Designing a nanobody against a putative phage metallopeptidase

The target is a putative phage metallopeptidase domain-containing protein, possibly a single domain of it. Its binding site combines helices and loops, with charged groups beside hydrophobic patches.

Target sequence: MMKYENDIEITDIIKDIITKLNLDHVKIENIFCVRSHGSKSRRTVARIHGLSRIMQKAMSIKAVYVIEIISENFDKLSHEDKIKTIIHEIMHIPHNFGGGFRGHSNFVTRKNVEKAYETYTSL

Starting nanobody: QVQLQESGGGLVQAGGSLRLSCTTSGFTLRTRTLSWFRQAPGEEREFVGAIYGRIDITDYADSVEGRFTISRDNAKNTFYLQMNSLKTEDTAVYYCARGDRRQANGIFYNSPEVWGQGTQVTVSS

Folding the sequences together gives this model.
């Protein structure tokens, strides 16, 4: 059975990354982190979720993003790979912050994630 | 205090090129996120591209990727948009913008706080 819990420690890391990297397009008050337990996924370590435009309209709220940590797989990662995973999910958030996602195009790449990671750890 | 001023707009034929400049003052260009937006008549402002200065990574809207290039000259406090292979649908007022960053007490607010006045780009067929 899937269970979810809020993760304050990883939420603080997410906010620290956004802050230190000056990712000004990300609305910190509208990004959240949730851990999942009981996932049957064998290899997925994290997912990003965005509130769909129809839900935003129906609930009269603005876009929100949730980074899901898949505990069974994420917790096995080194500290470095945990941070890179979080950076990777943040980078999927498009500049308009509208509930959609950047694909793995010229922006969300291994090279850019590693560059962002190296910058983050040097601060 | 914080100021952004666009220049370099004008009339150009389709297929042509134009370079816009955004001269900045009152903040450190190197570490800030700077963006280009455009607005055609009767349309909302749309994102064109940004440079994330702290990590030195650029990002572009799908409609301009491969044709437009963002660069900067930190010594001149100037941020550029090189526009190649221009199309009539690129006709718009182009704005540079800086994101709002409030680091005091670890709280951040993420919307452009400072905009330039805009520069007109007109692409004729």
């Amino acid at each position: 059975m899937m269970k979810y819990e809020n993760d304050i420690e990883i939420t603080d890391i997410i906010k620290d990354i956004i802050t230190k990297l000056n990712l000004d397009h990300v609305k910190i008050e509208n990004i959240f982190c949730v851990r999942s337990h009981g996932s049957k996924s064998r290899r997925t370590v994290a997912r990003i979720h965005g509130l769909s435009r129809i839900m935003q309209k129906a609930m009269s709220i603005k876009a929100v993003y949730v980074i899901e940590i898949i505990s069974e797989n994420f917790d096995k990662l080194s500290h470095e790979d945990k941070i890179k995973t979080i950076i990777h999910e943040i980078m999927h958030i498009p500049h308009n912050f509208g509930g959609g996602f950047r694909g793995h195009s010229n922006f969300v790449t291994r090279k850019n994630v590693e560059k962002a990671y190296e910058t983050y750890t040097s601060l | 205090q914080v100021q952004l001023q666009e220049s370099g707009g004008g009339l150009v034929q389709a297929g042509g090129s134009l370079r816009l400049s955004c001269t900045t003052s009152g903040f450190t260009l190197r570490t800030r996120t700077l963006s280009w937006f455009r607005q055609a008549p009767g349309e909302e402002r749309e994102f064109v591209g940004a440079i994330y200065g702290r990590i030195d990574i650029t990002d572009y809207a799908d409609s301009v990727e491969g044709r437009f290039t963002i660069s900067r000259d930190n010594a001149k406090n100037t941020f550029y948009l090189q526009m190649n292979s221009l199309k009539t649908e690129d006709t718009a007022v182009y704005y540079c913008a800086r994101g709002d960053r409030r680091q005091a007490n670890g709280i951040f607010y993420n919307s452009p706080e400072v905009w330039g006045q805009g520069t007109q780009v007109t692409v004729s067929s």

Residues are numbered sequentially along each chain, without an antibody numbering scheme. The site includes much of target K15 to E29, along with target H95, R102, F107 and a helical face from N112 to T119. All structures and binding outcomes here are computed predictions, and none comes from an assay. Each round mutates the baseline, the best design so far. Mutations are always in the nanobody, and target residues are marked as such.

1. Q103->L/N110->Y changes CDR3, where Q103 has no steady contact and N110 hydrogen-bonds to the backbone of target V26 and touches target K27. Predicted binding is greatly reduced. The variant cannot be placed reliably on the target, so its contacts offer no explanation, and neither mutation can be singled out.

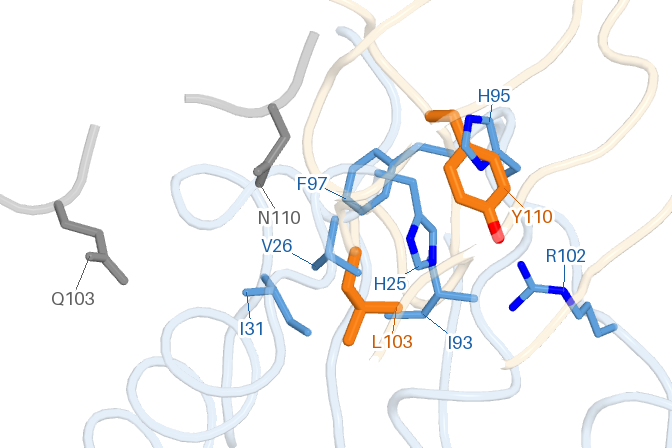
N110->Y/Q103->L is laid onto the earlier pose near target H25, V26 and H95, with old side chains gray, new ones orange and target residues blue. Here and below, any dashes link polar atoms that lie close in one sampled model; a bond that most other predictions lack is treated as absent in the text.

2. D56->S/D59->Y replaces two CDR2 acids. The D56 backbone hydrogen-bonds to target K115, while D59 forms a salt bridge with target R102 and rests against target F107. The variant is a far poorer predicted binder, with no dependable binding mode. Losing the charge pair may contribute, but is not tested alone.

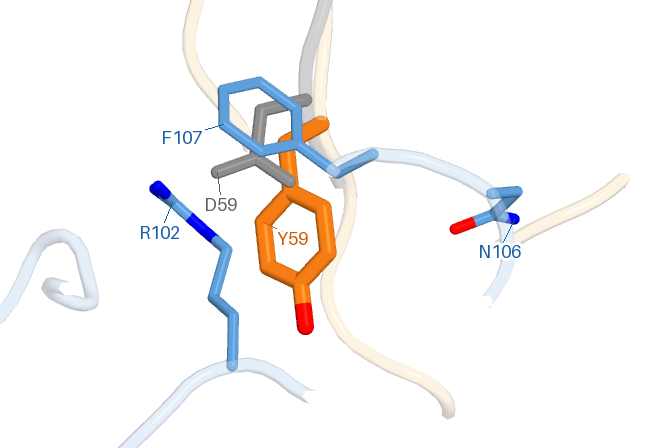
D59->Y is shown with target R102, N106 and F107.

3. Y52->N/R101->A/N110->S shortens three side chains. Y52, in CDR2, lies against target L23, H25 and F107 and hydrogen-bonds to target H95 and R102. In CDR3, R101 bonds to target N22, and N110 to target V26. Predicted affinity is much lower, and no clear pose emerges. Too much packing and hydrogen bonding is probably removed at once.

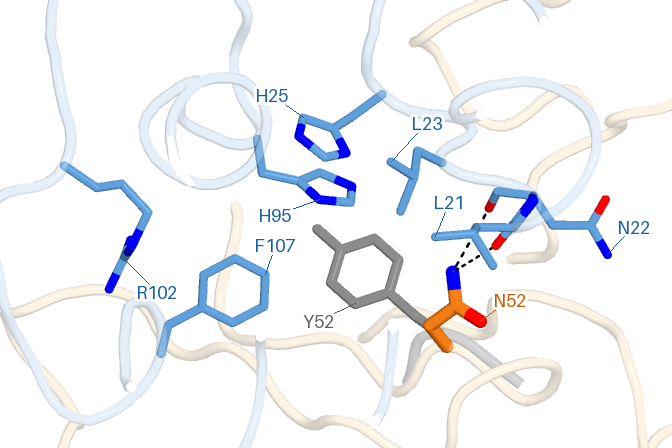
Y52->N is shown among target L23, H25, H95, R102 and F107.

4. I57->L/G99->K alters a CDR2 isoleucine touching target F107, N112 and K115, and a CDR3 glycine grazing target D24. Predicted binding is improved, and this becomes the baseline. L57 keeps target F107 and N112, while K99 only brushes target D24. Nanobody T33 and R101 gain hydrogen bonds to that aspartate, although N110 loses its bond to target V26. The benefit may therefore be indirect.

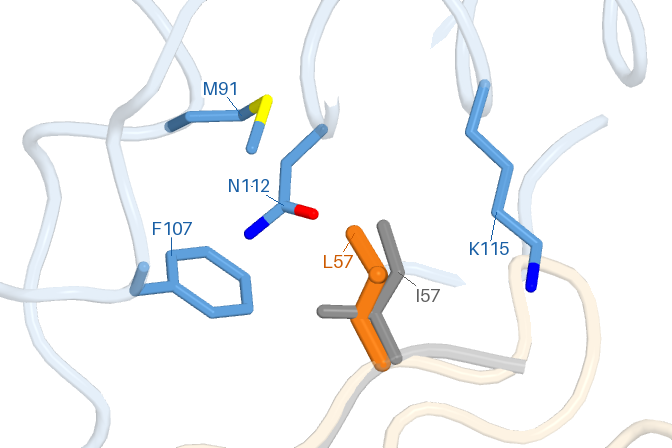
I57->L is shown with target F107, N112 and K115.

5. T31->I/R101->I introduces two isoleucines. T31, in CDR1, bonds through its backbone to target N22, and R101 now bonds to the backbone of target D24 and V26 and touches target I28. The variant is predicted to bind worse. I31 retains its bond, but I101 merely leans on target D24, whose salt bridge to nanobody R32 disappears. Isoleucine's lack of side-chain hydrogen-bond donors is a likely cause.

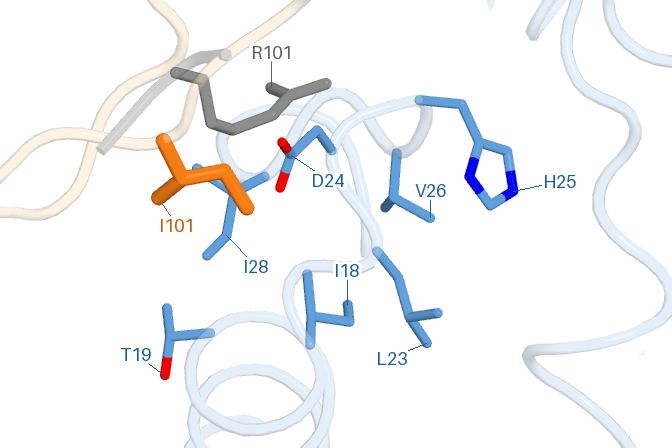
R101->I is shown with target D24, V26 and I28.

6. R54->T/D59->E/R102->N spans CDR2 and CDR3. R54 bonds to the backbone of target K20 and lies along target L21, N22 and T119. D59 pairs with target R102, while the nanobody's own R102 has no steady partner. Predicted affinity is lower. E59 keeps the salt bridge and N102 stays free, but T54 reaches only target L21 and N22, and Y52 loses its bond to target H95. Shorter reach at position 54 may be responsible.

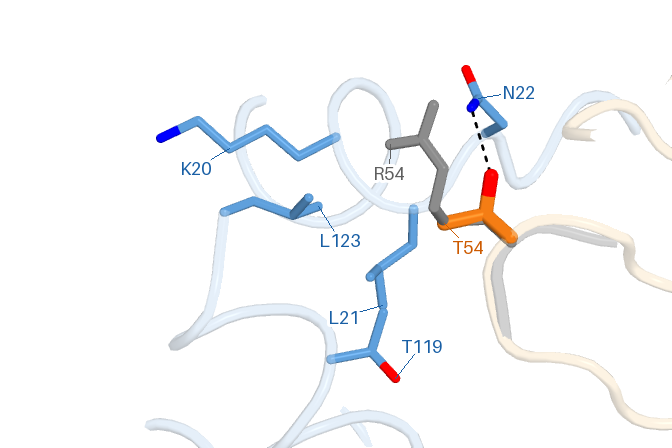
R54->T is shown with target K20, L21, N22 and T119.

7. R32->Y/L57->I/R101->A involves all three CDRs. R32 bonds to target N22 and forms a salt bridge with target D24, L57 touches target F107 and N112, and R101 bonds to the target backbone. The result is a much poorer predicted binder. Y32 has no steady contact, A101 only touches target N22, and I57 regains target K115. Weaker engagement of the loop around target D24 is a plausible reason.

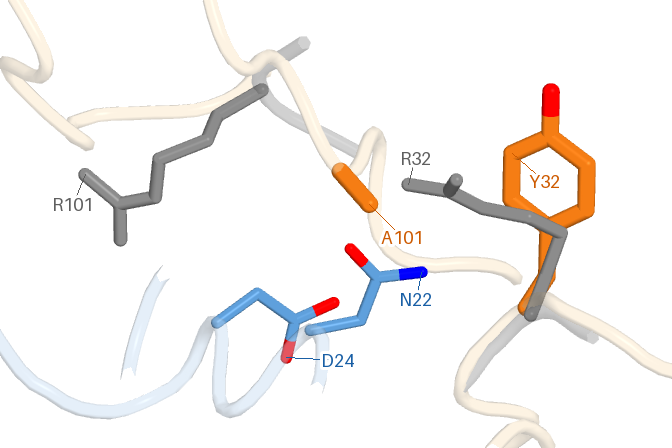
R101->A/R32->Y is shown near target N22 and D24, with the old binder laid onto the new pose.

8. R32->Y/L57->I/R101->S starts from the same contacts, this time putting serine in place of the arginine that bonds to target D24 and V26. Predicted binding is reduced. Y32 grazes target N22, S101 has no lasting partner, and the T33 backbone loses its bond to target D24. Serine is polar, but seems too short to stand in for arginine.

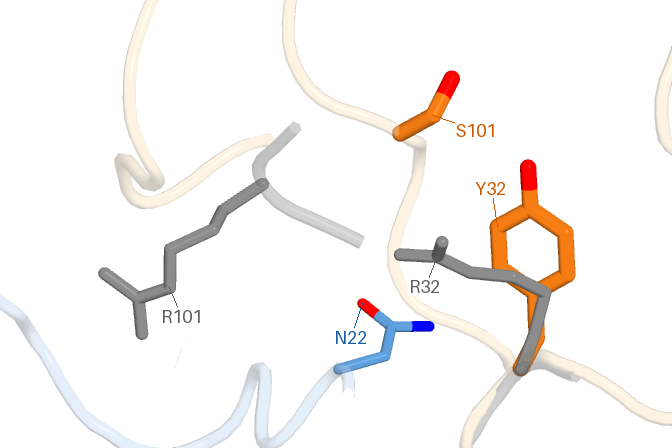
R101->S/R32->Y is shown near target N22, with the old binder laid onto the new pose.

9. R32->Y/L57->I leaves R101 in place, changing only the partners of target N22 and D24 and of target F107 and N112. This variant is expected to be a far weaker binder. Y32 scarcely reaches target D24, and R101 trades its bonds to the target backbone for target N22. The pair is thus enough to lower predicted affinity, although its two effects remain unseparated.

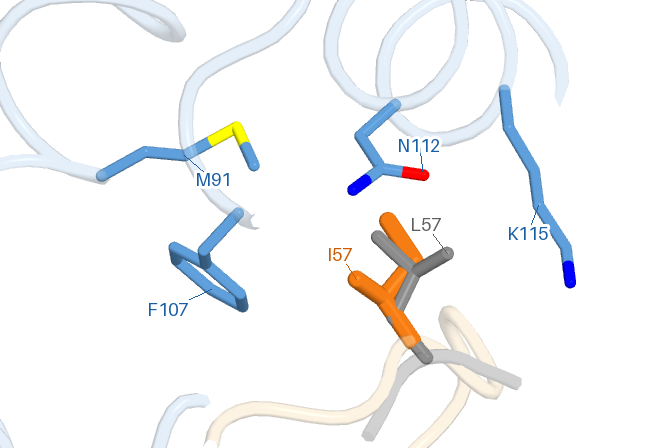
L57->I is shown with target F107, N112 and K115.

10. T33->N/N110->Y changes a CDR1 threonine that bonds to target D24 and the backbone of target N22, and an asparagine now just brushing target E29. Predicted affinity is higher, and both mutations are carried forward. N33 keeps both partners, while Y110 has no steady contact. Nanobody S35 and Y52 gain bonds to target H95 and H25, respectively. These may outweigh the loss of the R32 salt bridge, which appears dispensable here.

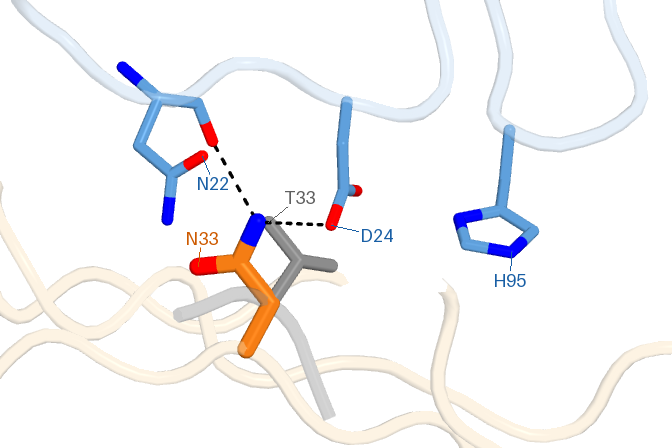
T33->N is shown with target N22, D24 and H95.

11. L57->E/F108->Q/Y110->W replaces the leucine against target F107 and N112, a CDR3 phenylalanine against target T19 and I28, and the unengaged tyrosine. Predicted binding is essentially unchanged, so the baseline stays. E57 forms a salt bridge with target K115, and W110 packs broadly around target N22 to D24. However, D56 loses its own bridge to target K115, and Q108 gives up target I28. Gains and losses plausibly cancel.

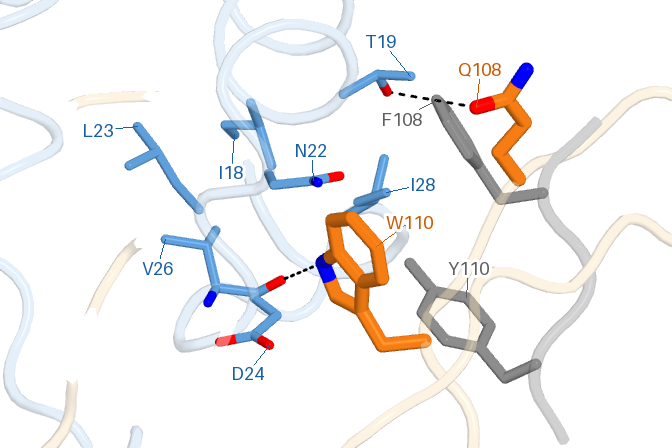
Y110->W/F108->Q is shown near target T19, N22, D24 and I28, with the old binder laid onto the new pose.

12. D100->T/Q103->L/S111->G changes three CDR3 residues without steady target contacts. The variant is a better predicted binder and becomes the baseline. The new residues remain unengaged, but I107 now meets target K15 and I28, and R101 bonds to target N22, suggesting a reshaped loop. Both mutations from round 1 are now present, so their effect seems to depend on the surrounding sequence.

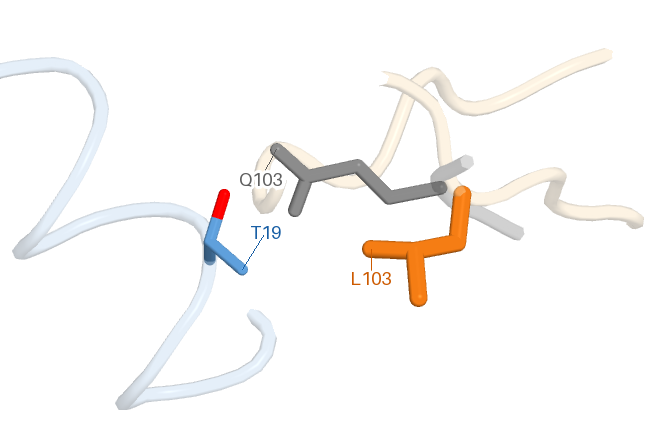
Q103->L is shown with target T19.

13. D59->S/F108->H alters the aspartate against target R102 and F107, and the phenylalanine that touches target T19 and bonds to it through the backbone. Predicted affinity is about the same, and neither mutation is kept. S59 retains only target F107, while H108 adds a bond to the backbone of target T19. Either the salt bridge matters little here or the new bond compensates.

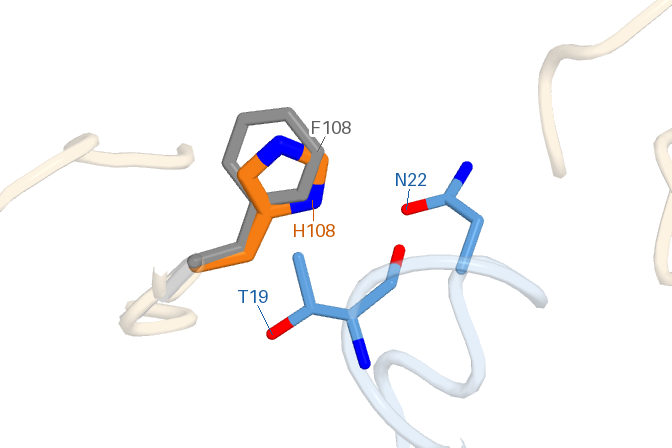
F108->H is shown with target T19 and N22.

14. Y52->P/Y110->R replaces two tyrosines. Y52 bonds to target H25 and H95 and touches target F107. In this baseline, Y110 bonds to target N22 and the backbone of target I18 and lies over target L23 and D24. The variant is predicted to bind far worse, with no trustworthy pose. Losing both rings is a likely cause, and proline may also distort CDR2.

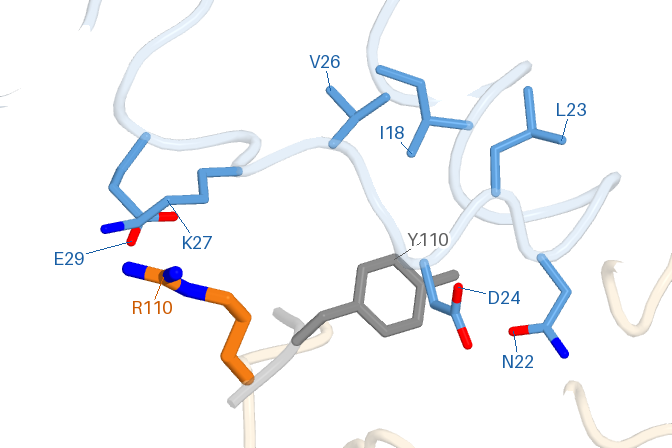
Y110->R is laid onto the earlier pose near target I18, N22, L23 and D24.

15. Y52->A/I107->L changes the tyrosine among target H25, H95 and F107, and the CDR3 isoleucine against target K15 and I28. Predicted binding is sharply reduced. A52 hardly reaches target H25, L107 has no steady contact, and the nanobody shifts, separating D56 from target K115. Together with rounds 3 and 14, this suggests that Y52 anchors the pose, although it is never mutated alone.

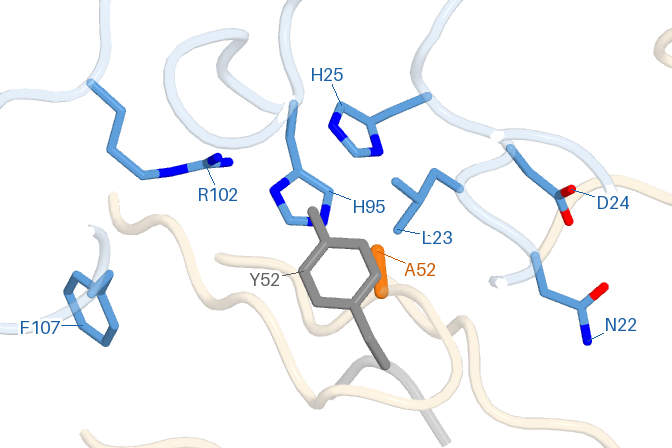
Y52->A is shown with target H25, H95 and F107.

16. T58->M/D59->W enlarges two CDR2 neighbors: T58 skims target F107, and D59 touches that ring while pairing with target R102. The variant is expected to be a weaker binder. M58 remains peripheral, while W59 spreads over target P94, H95, R102 and F107 without a salt bridge. Since serine is tolerated in round 13, but the tyrosine and tryptophan variants both fall behind, bulk may matter more than lost charge.

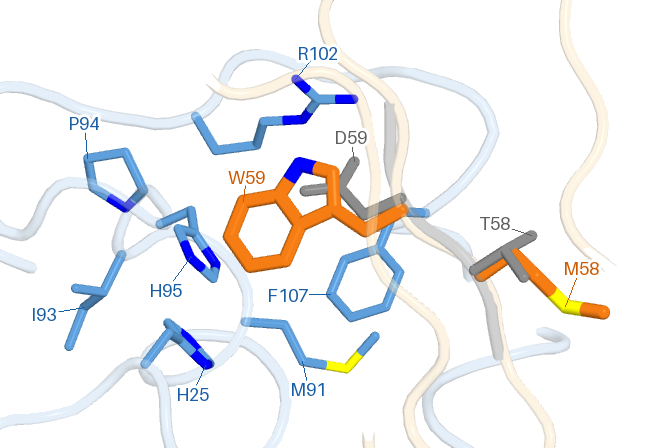
D59->W/T58->M is shown with target P94, H95, R102 and F107.

17. R54->G/I55->L changes the arginine that reaches target K20, L21 and T119, and its CDR2 neighbor against target L21, A116 and T119. Predicted affinity is lower. L55 preserves that packing and adds a backbone bond to target K115, whereas G54 only grazes target T119. As in round 6, losing the long arginine is the likelier explanation.

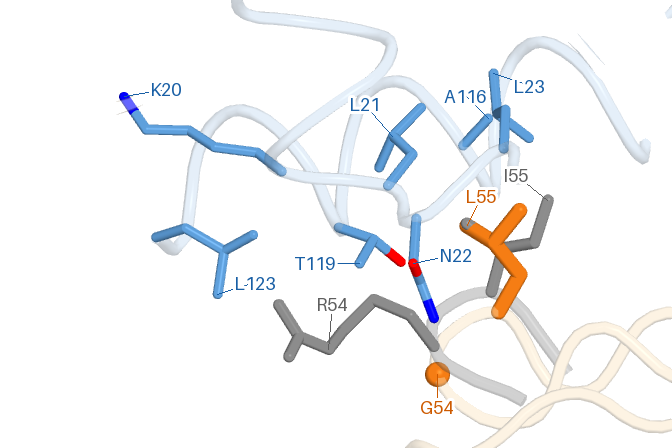
I55->L/R54->G is shown with target K20, L21, A116 and T119.

18. N33->R/R101->T replaces two hydrogen-bond partners of target N22, of which N33 also bonds to target D24. The outcome is a far poorer predicted binder. R33 forms a salt bridge with target D24, but T101 has no steady contact, and I107, F108 and Y110 each lose an interaction. The new charge pair apparently cannot offset a loosened CDR3.

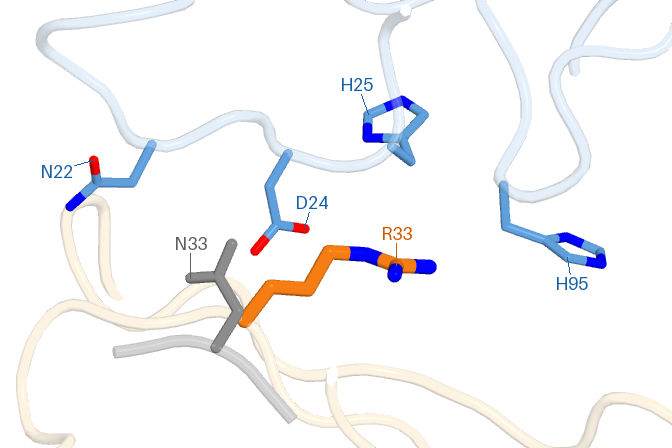
N33->R is shown with target N22, D24, H25 and H95.

The best design is the baseline from round 12, which carries T33->N/I57->L/G99->K/D100->T/Q103->L/N110->Y/S111->G. It is predicted to bind far better than the starting nanobody, and its interface is modelled with confidence.

Final nanobody: QVQLQESGGGLVQAGGSLRLSCTTSGFTLRTRNLSWFRQAPGEEREFVGAIYGRIDLTDYADSVEGRFTISRDNAKNTFYLQMNSLKTEDTAVYYCARKTRRLANGIFYYGPEVWGQGTQVTVSS

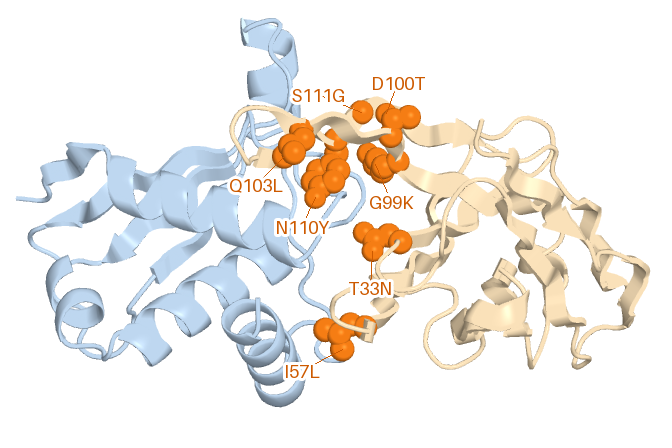
The final complex is shown with the target pale blue, the nanobody pale orange and side chains that differ from the start as orange spheres.

The predictions favor a binder that surrounds target N22 and D24 with hydrogen-bonding groups, here the T31 backbone, N33, R101 and Y110. In CDR2, they favor tyrosine at 52 between target H25, H95 and F107, a long arginine at 54 reaching the target backbone, and aliphatic side chains at 55 and 57 against the helical face. Aspartates at 56 and 59 complement target K115 and R102, although serine at 59 and glutamate at 57 are each tolerated alongside other mutations. In CDR3, I107 and F108 cover target K15, I28 and T19, and residues outside the interface may help position the loop.

The predictions disfavor variants that remove Y52, shorten R54 or R101, put a large aromatic at 59, or combine R32->Y with L57->I. These preferences are inferred from grouped mutations. An added salt bridge or broader packing does not ensure higher predicted affinity, so each new contact should be weighed against those it displaces.